A minibinder for nucleoid-associated protein CME22_00830

A lone phenylalanine, the only one in the target sequence, sits at one end of a long, mostly helical site on nucleoid-associated protein CME22_00830 from a Gemmatimonadota bacterium. The sequence used may be one domain of the protein, and the binder is an 84-residue minibinder with two helices. All structures and binding outcomes here are computational predictions, not experimental measurements.

Target sequence: MVGFGKIMEMGQKLQERIKALQDELEKMEISASSKGGMVTATVNGQGSIRSVEIEKHLTEKGDQDLLENLVLEAISKAQDKANKISKKKMKKITGRLPIPLPGLGL

Starting binder: SPELRRELARKLRELREKPRRFADLEEEQAELRRRRGRGGRARRRAELRFYARRPEAWRDYMELLIEFFQTARELAEEEAEEEQ

At the start, the binder's second helix runs from the target's Asp65 and Leu72, past Met90, to Ile18 and Met8. Its first helix reaches the target's Asp80, Lys87 and C-terminal tail. Each variant mutates the working design, meaning the best binder so far, and is ranked against it.

Arg16Ala with Arg54Lys ranks far lower. In the second helix, Arg54 hydrogen-bonds to target Gln79 and forms a salt bridge with Asp80, whereas lysine only grazes Asn83. Position 16 hardly meets the target either way. Losing arginine's forked, charged tip at 54 is the likelier cause, though the two mutations are not separated.

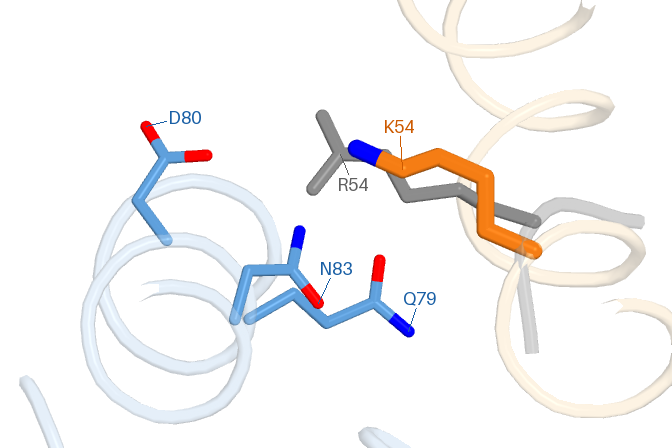
Arg54Lys near target Gln79, Asp80 and Asn83, with the old side chain gray, the new one orange and target residues blue. Here and below, any dashes link polar atoms that lie close in one sampled model; a bond that most other predictions lack is treated as absent in the text.

Phe69Leu leaves the ranking about unchanged. Farther along the second helix, the phenylalanine lies against target Gly11, Gln15 and Leu97, while leucine rests on Leu14 and Gln15. The aromatic ring seems dispensable, but the working design stays as it is.

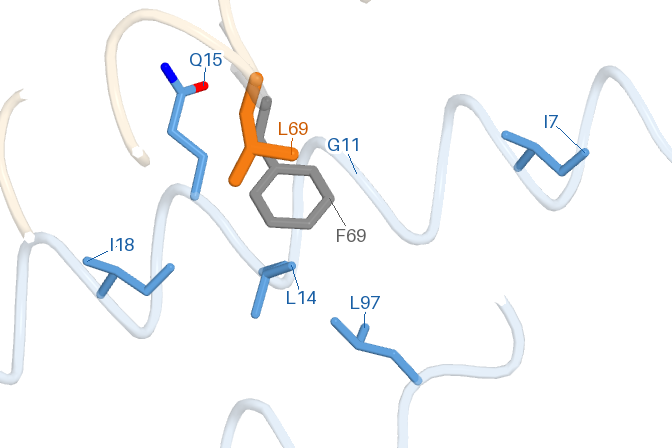
Phe69Leu with target Gly11, Leu14, Gln15 and Leu97.

Combining Ala9Met and Glu47Trp gives a variant that ranks far lower. It cannot be placed reliably on the target. Ala9, in the first helix, has no lasting contact, while Glu47, in the second, leans on target Leu72. A bulky tryptophan may crowd that spot, but either mutation could be responsible.

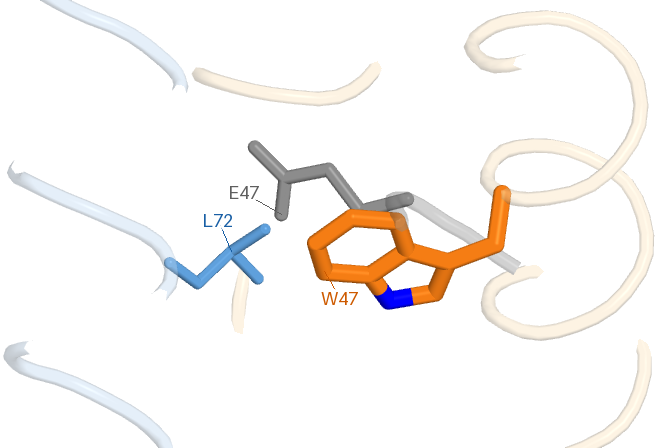
Glu47Trp beside target Leu72, with the variant overlaid on the earlier design's pose.

With Gln70Leu, the rank is essentially the same. The glutamine skims target Gln15 and leucine packs against it, but binder Ile66 loses a backbone hydrogen bond with that residue. The gain and loss may cancel.

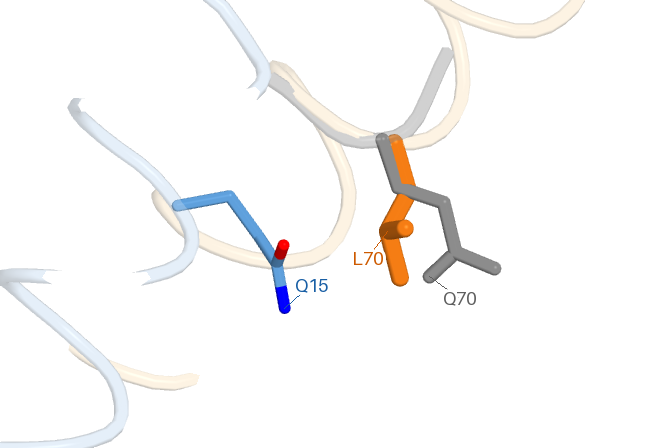
Gln70Leu beside target Gln15.

Leu15Ala also ranks about level. Neither side chain keeps up a contact with the target from this first-helix position, so trimming it apparently costs little.

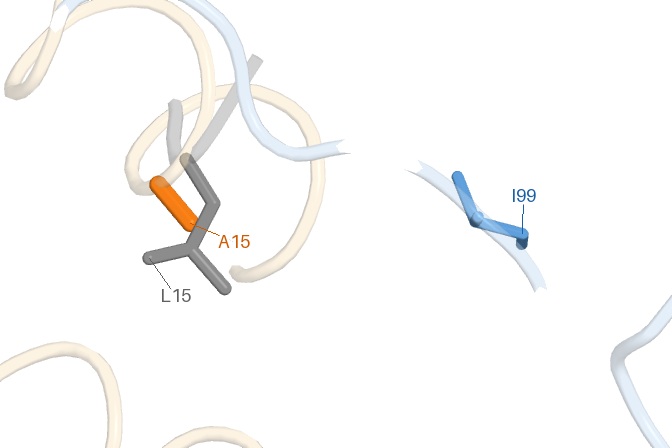
Leu15Ala near target Ile99.

Met62Glu ranks far lower. From the middle of the second helix, methionine nestles among target Leu21, Gln22, Leu25 and Met90. Glutamate keeps Met90 and hydrogen-bonds to Gln46, but gives up the rest. One hydrogen bond probably cannot pay for bringing a charge into such oily surroundings.

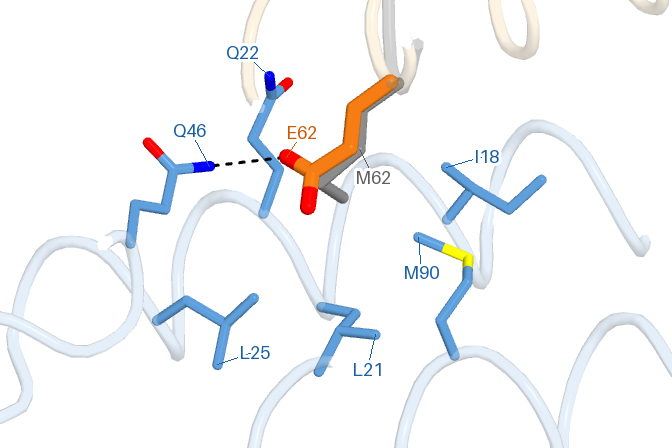
Met62Glu among target Leu21, Gln22, Leu25, Gln46 and Met90.

The Phe69Asn variant ranks lower. Asparagine touches target Gly11 and hydrogen-bonds to its backbone, but lacks the ring's contacts with Gln15 and Leu97. Nearby, binder Ile66 loses its contact with target Lys19 and its hydrogen bond with Gln15. Since leucine is tolerated, the trouble may be a polar amide in a largely nonpolar space.

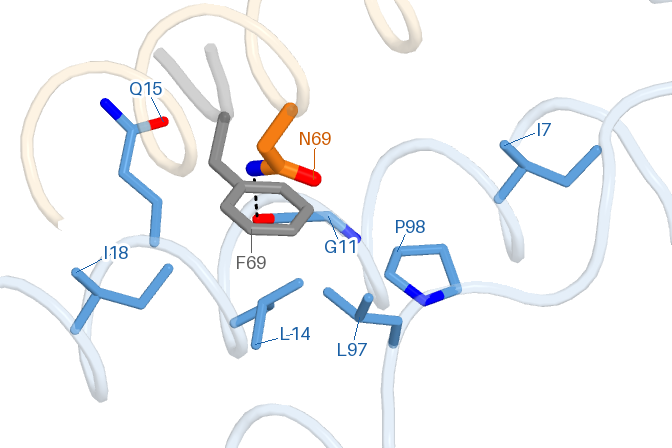
Phe69Asn with target Gly11, Gln15 and Leu97.

Together, Phe22Arg and Arg43Pro rank far lower. No trustworthy pose emerges. In the working design, Phe22 rests on target Leu104 and Arg43 hydrogen-bonds to target Asn69. The variant swaps a nonpolar ring for a charge in the first helix and puts a potentially helix-breaking proline early in the second, and either could do the damage.

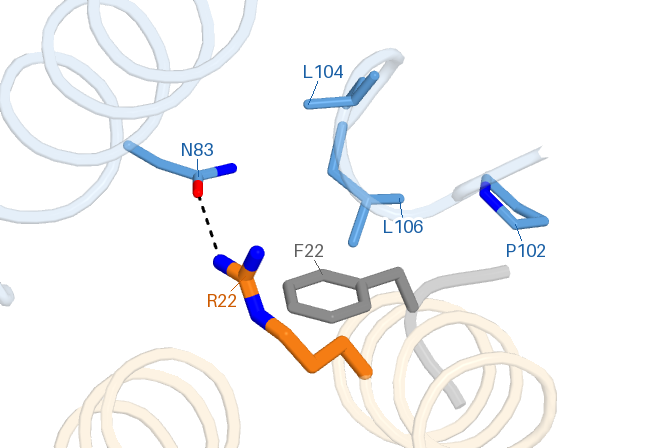
Phe22Arg near target Pro102, Leu104 and Leu106.

Phe69Gly ranks higher and becomes the working design. Glycine only brushes target Gly11, Gln12 and Gln15, yet its neighbors gain: binder Leu65 reaches target Leu14, and Met62 adds Ile18 and Gln46. Removing the side chain may let the helices settle together, without the bulk of leucine or the polar group of asparagine.

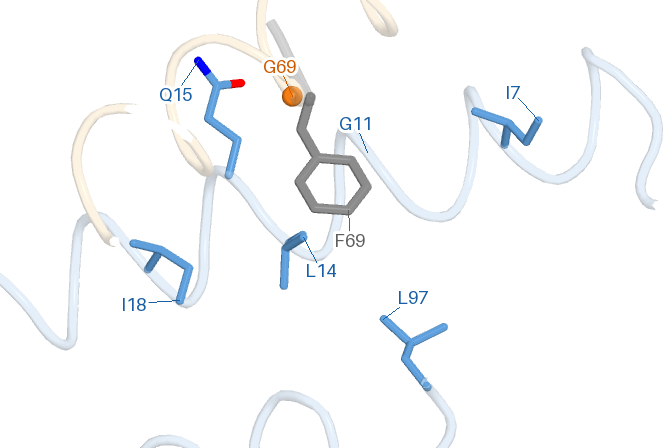
Phe69Gly with target Gly11, Leu14, Gln15 and Ile18.

Tyr51Arg ranks far lower. This second-helix tyrosine covers target Ile75, Ser76 and Gln79 and hydrogen-bonds to Ser76. Arginine gains a salt bridge with Asp80 but loses Ile75 and the Ser76 bond, while binder Gln29 loses its own bond to Asp80. The ring seems to fit better than another charge competing for that aspartate.

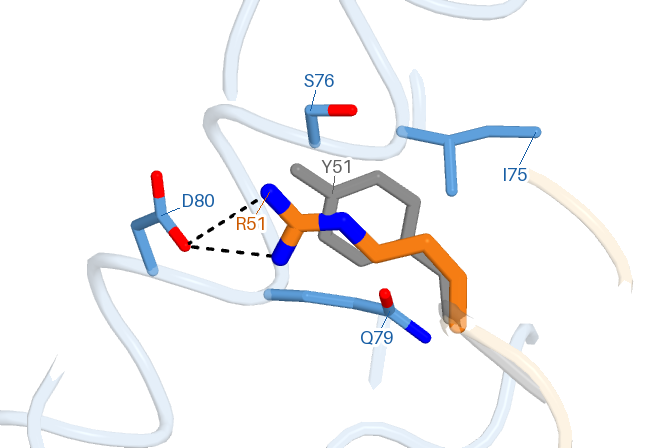
Tyr51Arg with target Ile75, Ser76, Gln79 and Asp80.

Arg33Ala paired with Glu63Tyr ranks lower. Alanine cannot make the salt bridge that Arg33 extends from the first helix to target Asp80. In the second helix, Glu63 grazes target Gln22 and tyrosine finds no stable partner. The missing bridge is a plausible cause, although it is not tested alone.

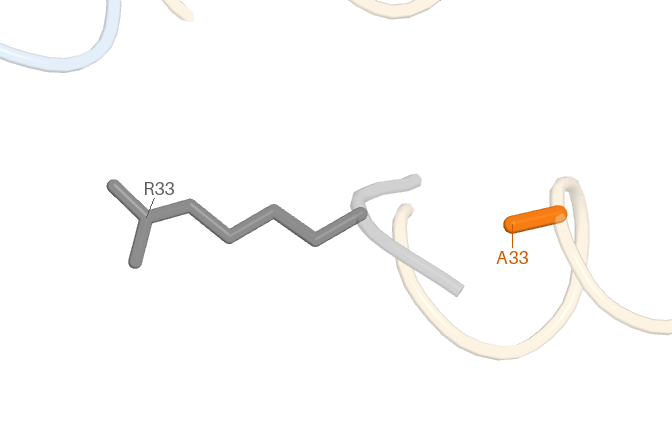
Arg33Ala, with the old binder overlaid on the new pose and no target residue near enough to draw.

A variant carrying Leu48Asp and Phe68Gln ranks far lower. Its placement on the target is uncertain. In the working design, these second-helix residues both make nonpolar contacts, Leu48 with target Leu72 and Phe68 with target Gly11 and Leu101. Polar replacements probably suit those surfaces poorly, but their shares of the loss are unknown.

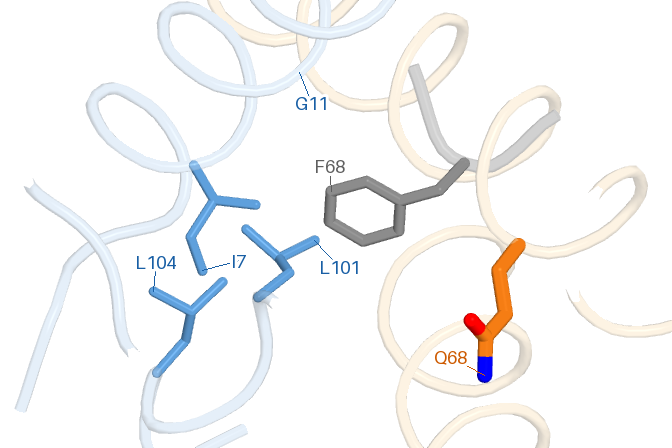
Phe68Gln near target Gly11 and Leu101, with the variant overlaid on the earlier design's pose.

Arg16Glu with Arg33Lys makes no real difference to the rank, and neither is kept. Position 16 lies against target Pro102 with either charge, and lysine at 33 preserves the salt bridge to target Asp80. This suggests that either positive side chain can serve at 33.

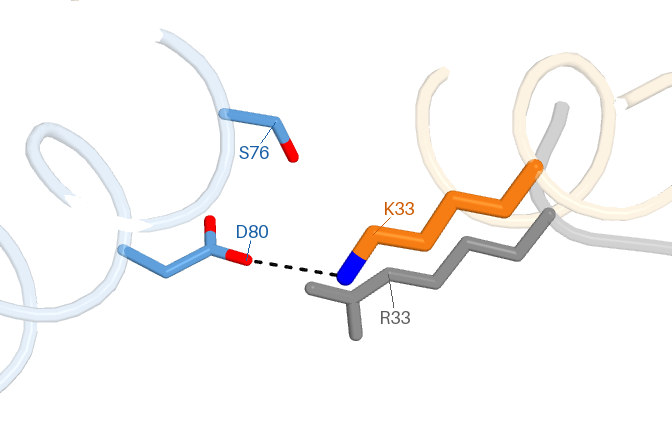
Arg33Lys with target Ser76 and Asp80.

Pro55Gln ranks higher and is carried forward. The second-helix proline sits against the target's loop of Gln46, Gly47 and Ser48, and against Gln79. Glutamine instead hydrogen-bonds to the Gln46 backbone and to Ser48. Its amide appears to suit the loop's exposed polar groups, and removing proline may also relax the helix.

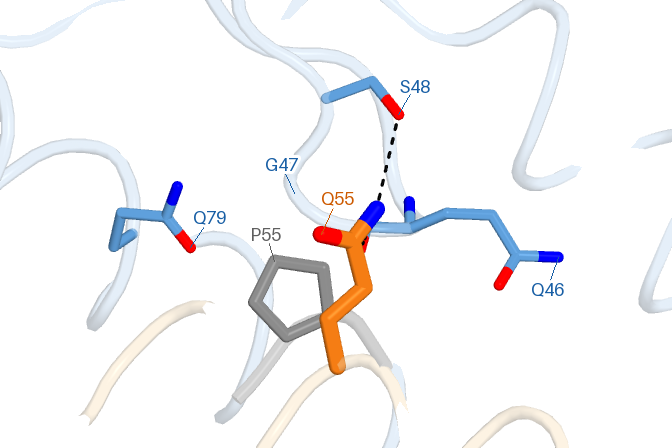
Pro55Gln with target Gln46, Gly47, Ser48 and Gln79.

Tyr61Gly plus Met62Leu ranks lower. Tyr61 packs against target Met90 and Pro102, whereas glycine merely skims Leu104. Methionine at 62 reaches target Ile18, Gln22, Leu25 and Met90, but the shorter, branched leucine keeps only Ile18. Both mutations uncover Met90, so either or both may explain the drop.

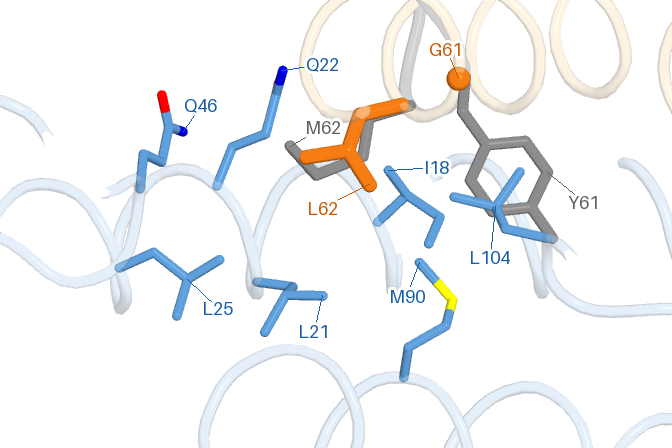
Tyr61Gly and Met62Leu with target Ile18, Gln22, Leu25, Met90 and Leu104.

On its own, Phe22Ala ranks far lower. By now Phe22 has no persistent target contact, and alanine actually touches target Leu106, although binder Trp58 loses its hydrogen bond to target Asn83. These contacts do not readily explain so large a fall. The ring may support the binder's own fold.

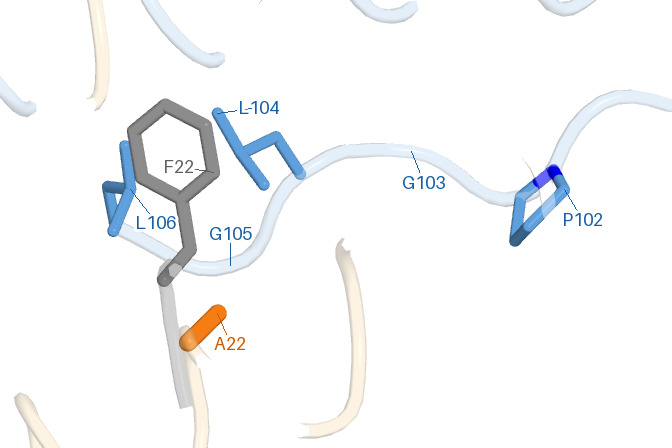
Phe22Ala near the target's tail, from Pro102 to Leu106.

Ala72Leu with Glu79Met ranks higher and becomes the working design. Late in the second helix, the alanine and glutamate make only glancing contacts around target Met8. Leucine now packs against target Ile7, Met10 and Gly11, and methionine against Phe4 and Ile7. The binder's first helix also engages the target's tail, with Arg5 bonding to the Leu104 backbone and Leu8 and Leu12 meeting Leu106. Fuller nonpolar coverage probably helps, though neither mutation can be credited alone.

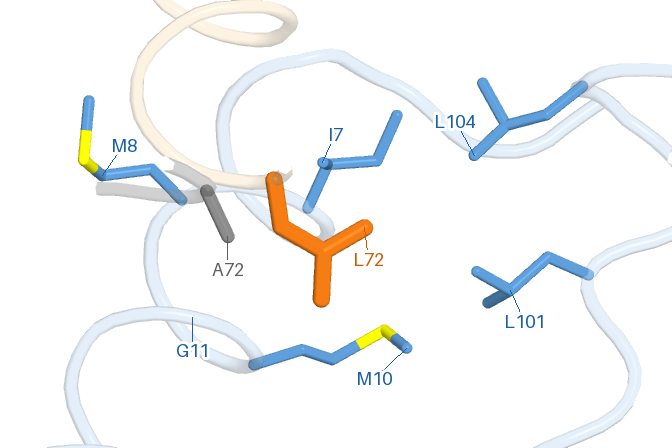
Ala72Leu with target Ile7, Met8, Met10 and Gly11.

The best design overall carries Pro55Gln, Phe69Gly, Ala72Leu and Glu79Met. It ranks far higher than the starting binder, and its interface is predicted with confidence.

Final binder: SPELRRELARKLRELREKPRRFADLEEEQAELRRRRGRGGRARRRAELRFYARRQEAWRDYMELLIEFGQTLRELAEEMAEEEQ

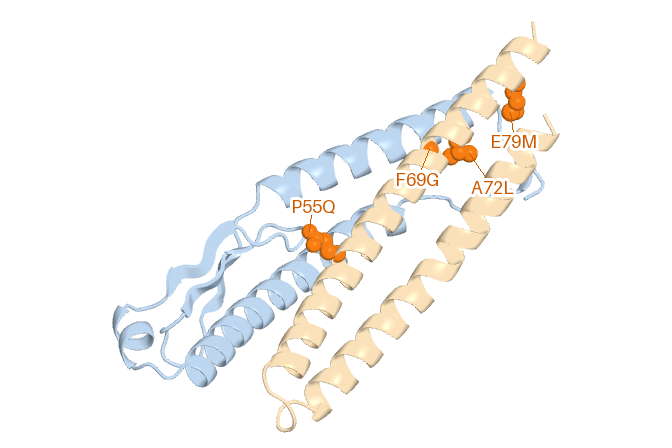
The final complex, with the target pale blue, the binder pale orange and side chains that differ from the start as orange spheres.

The predictions favor a long helix whose chemistry follows the target's surface. Against the target's Phe4, Ile7 and Met10, they favor sizable nonpolar side chains at binder positions 72 and 79, taken as a pair. Opposite target Gly11, glycine at 69 does best of the residues tried. Around target Ile18 and Met90, the preferred design keeps Met62 and Tyr61, alongside the untested Trp58, Leu65 and Ile66. It also keeps Leu48 on target Leu72 and Tyr51 over Ser76 and Gln79.

For the polar parts of the site, the predictions favor glutamine at 55 facing the target's Gln46 loop, and arginine at 54 with arginine or lysine at 33 facing Asp80. Binder Arg41 and Arg44 pair with the target's acidic patch at Asp65 and Glu68, though neither is varied. The predictions argue against glutamate at 62, arginine at 51 and asparagine at 69, even though each makes a new polar contact. They also argue against trimming Phe22, which appears to matter even without a lasting target contact.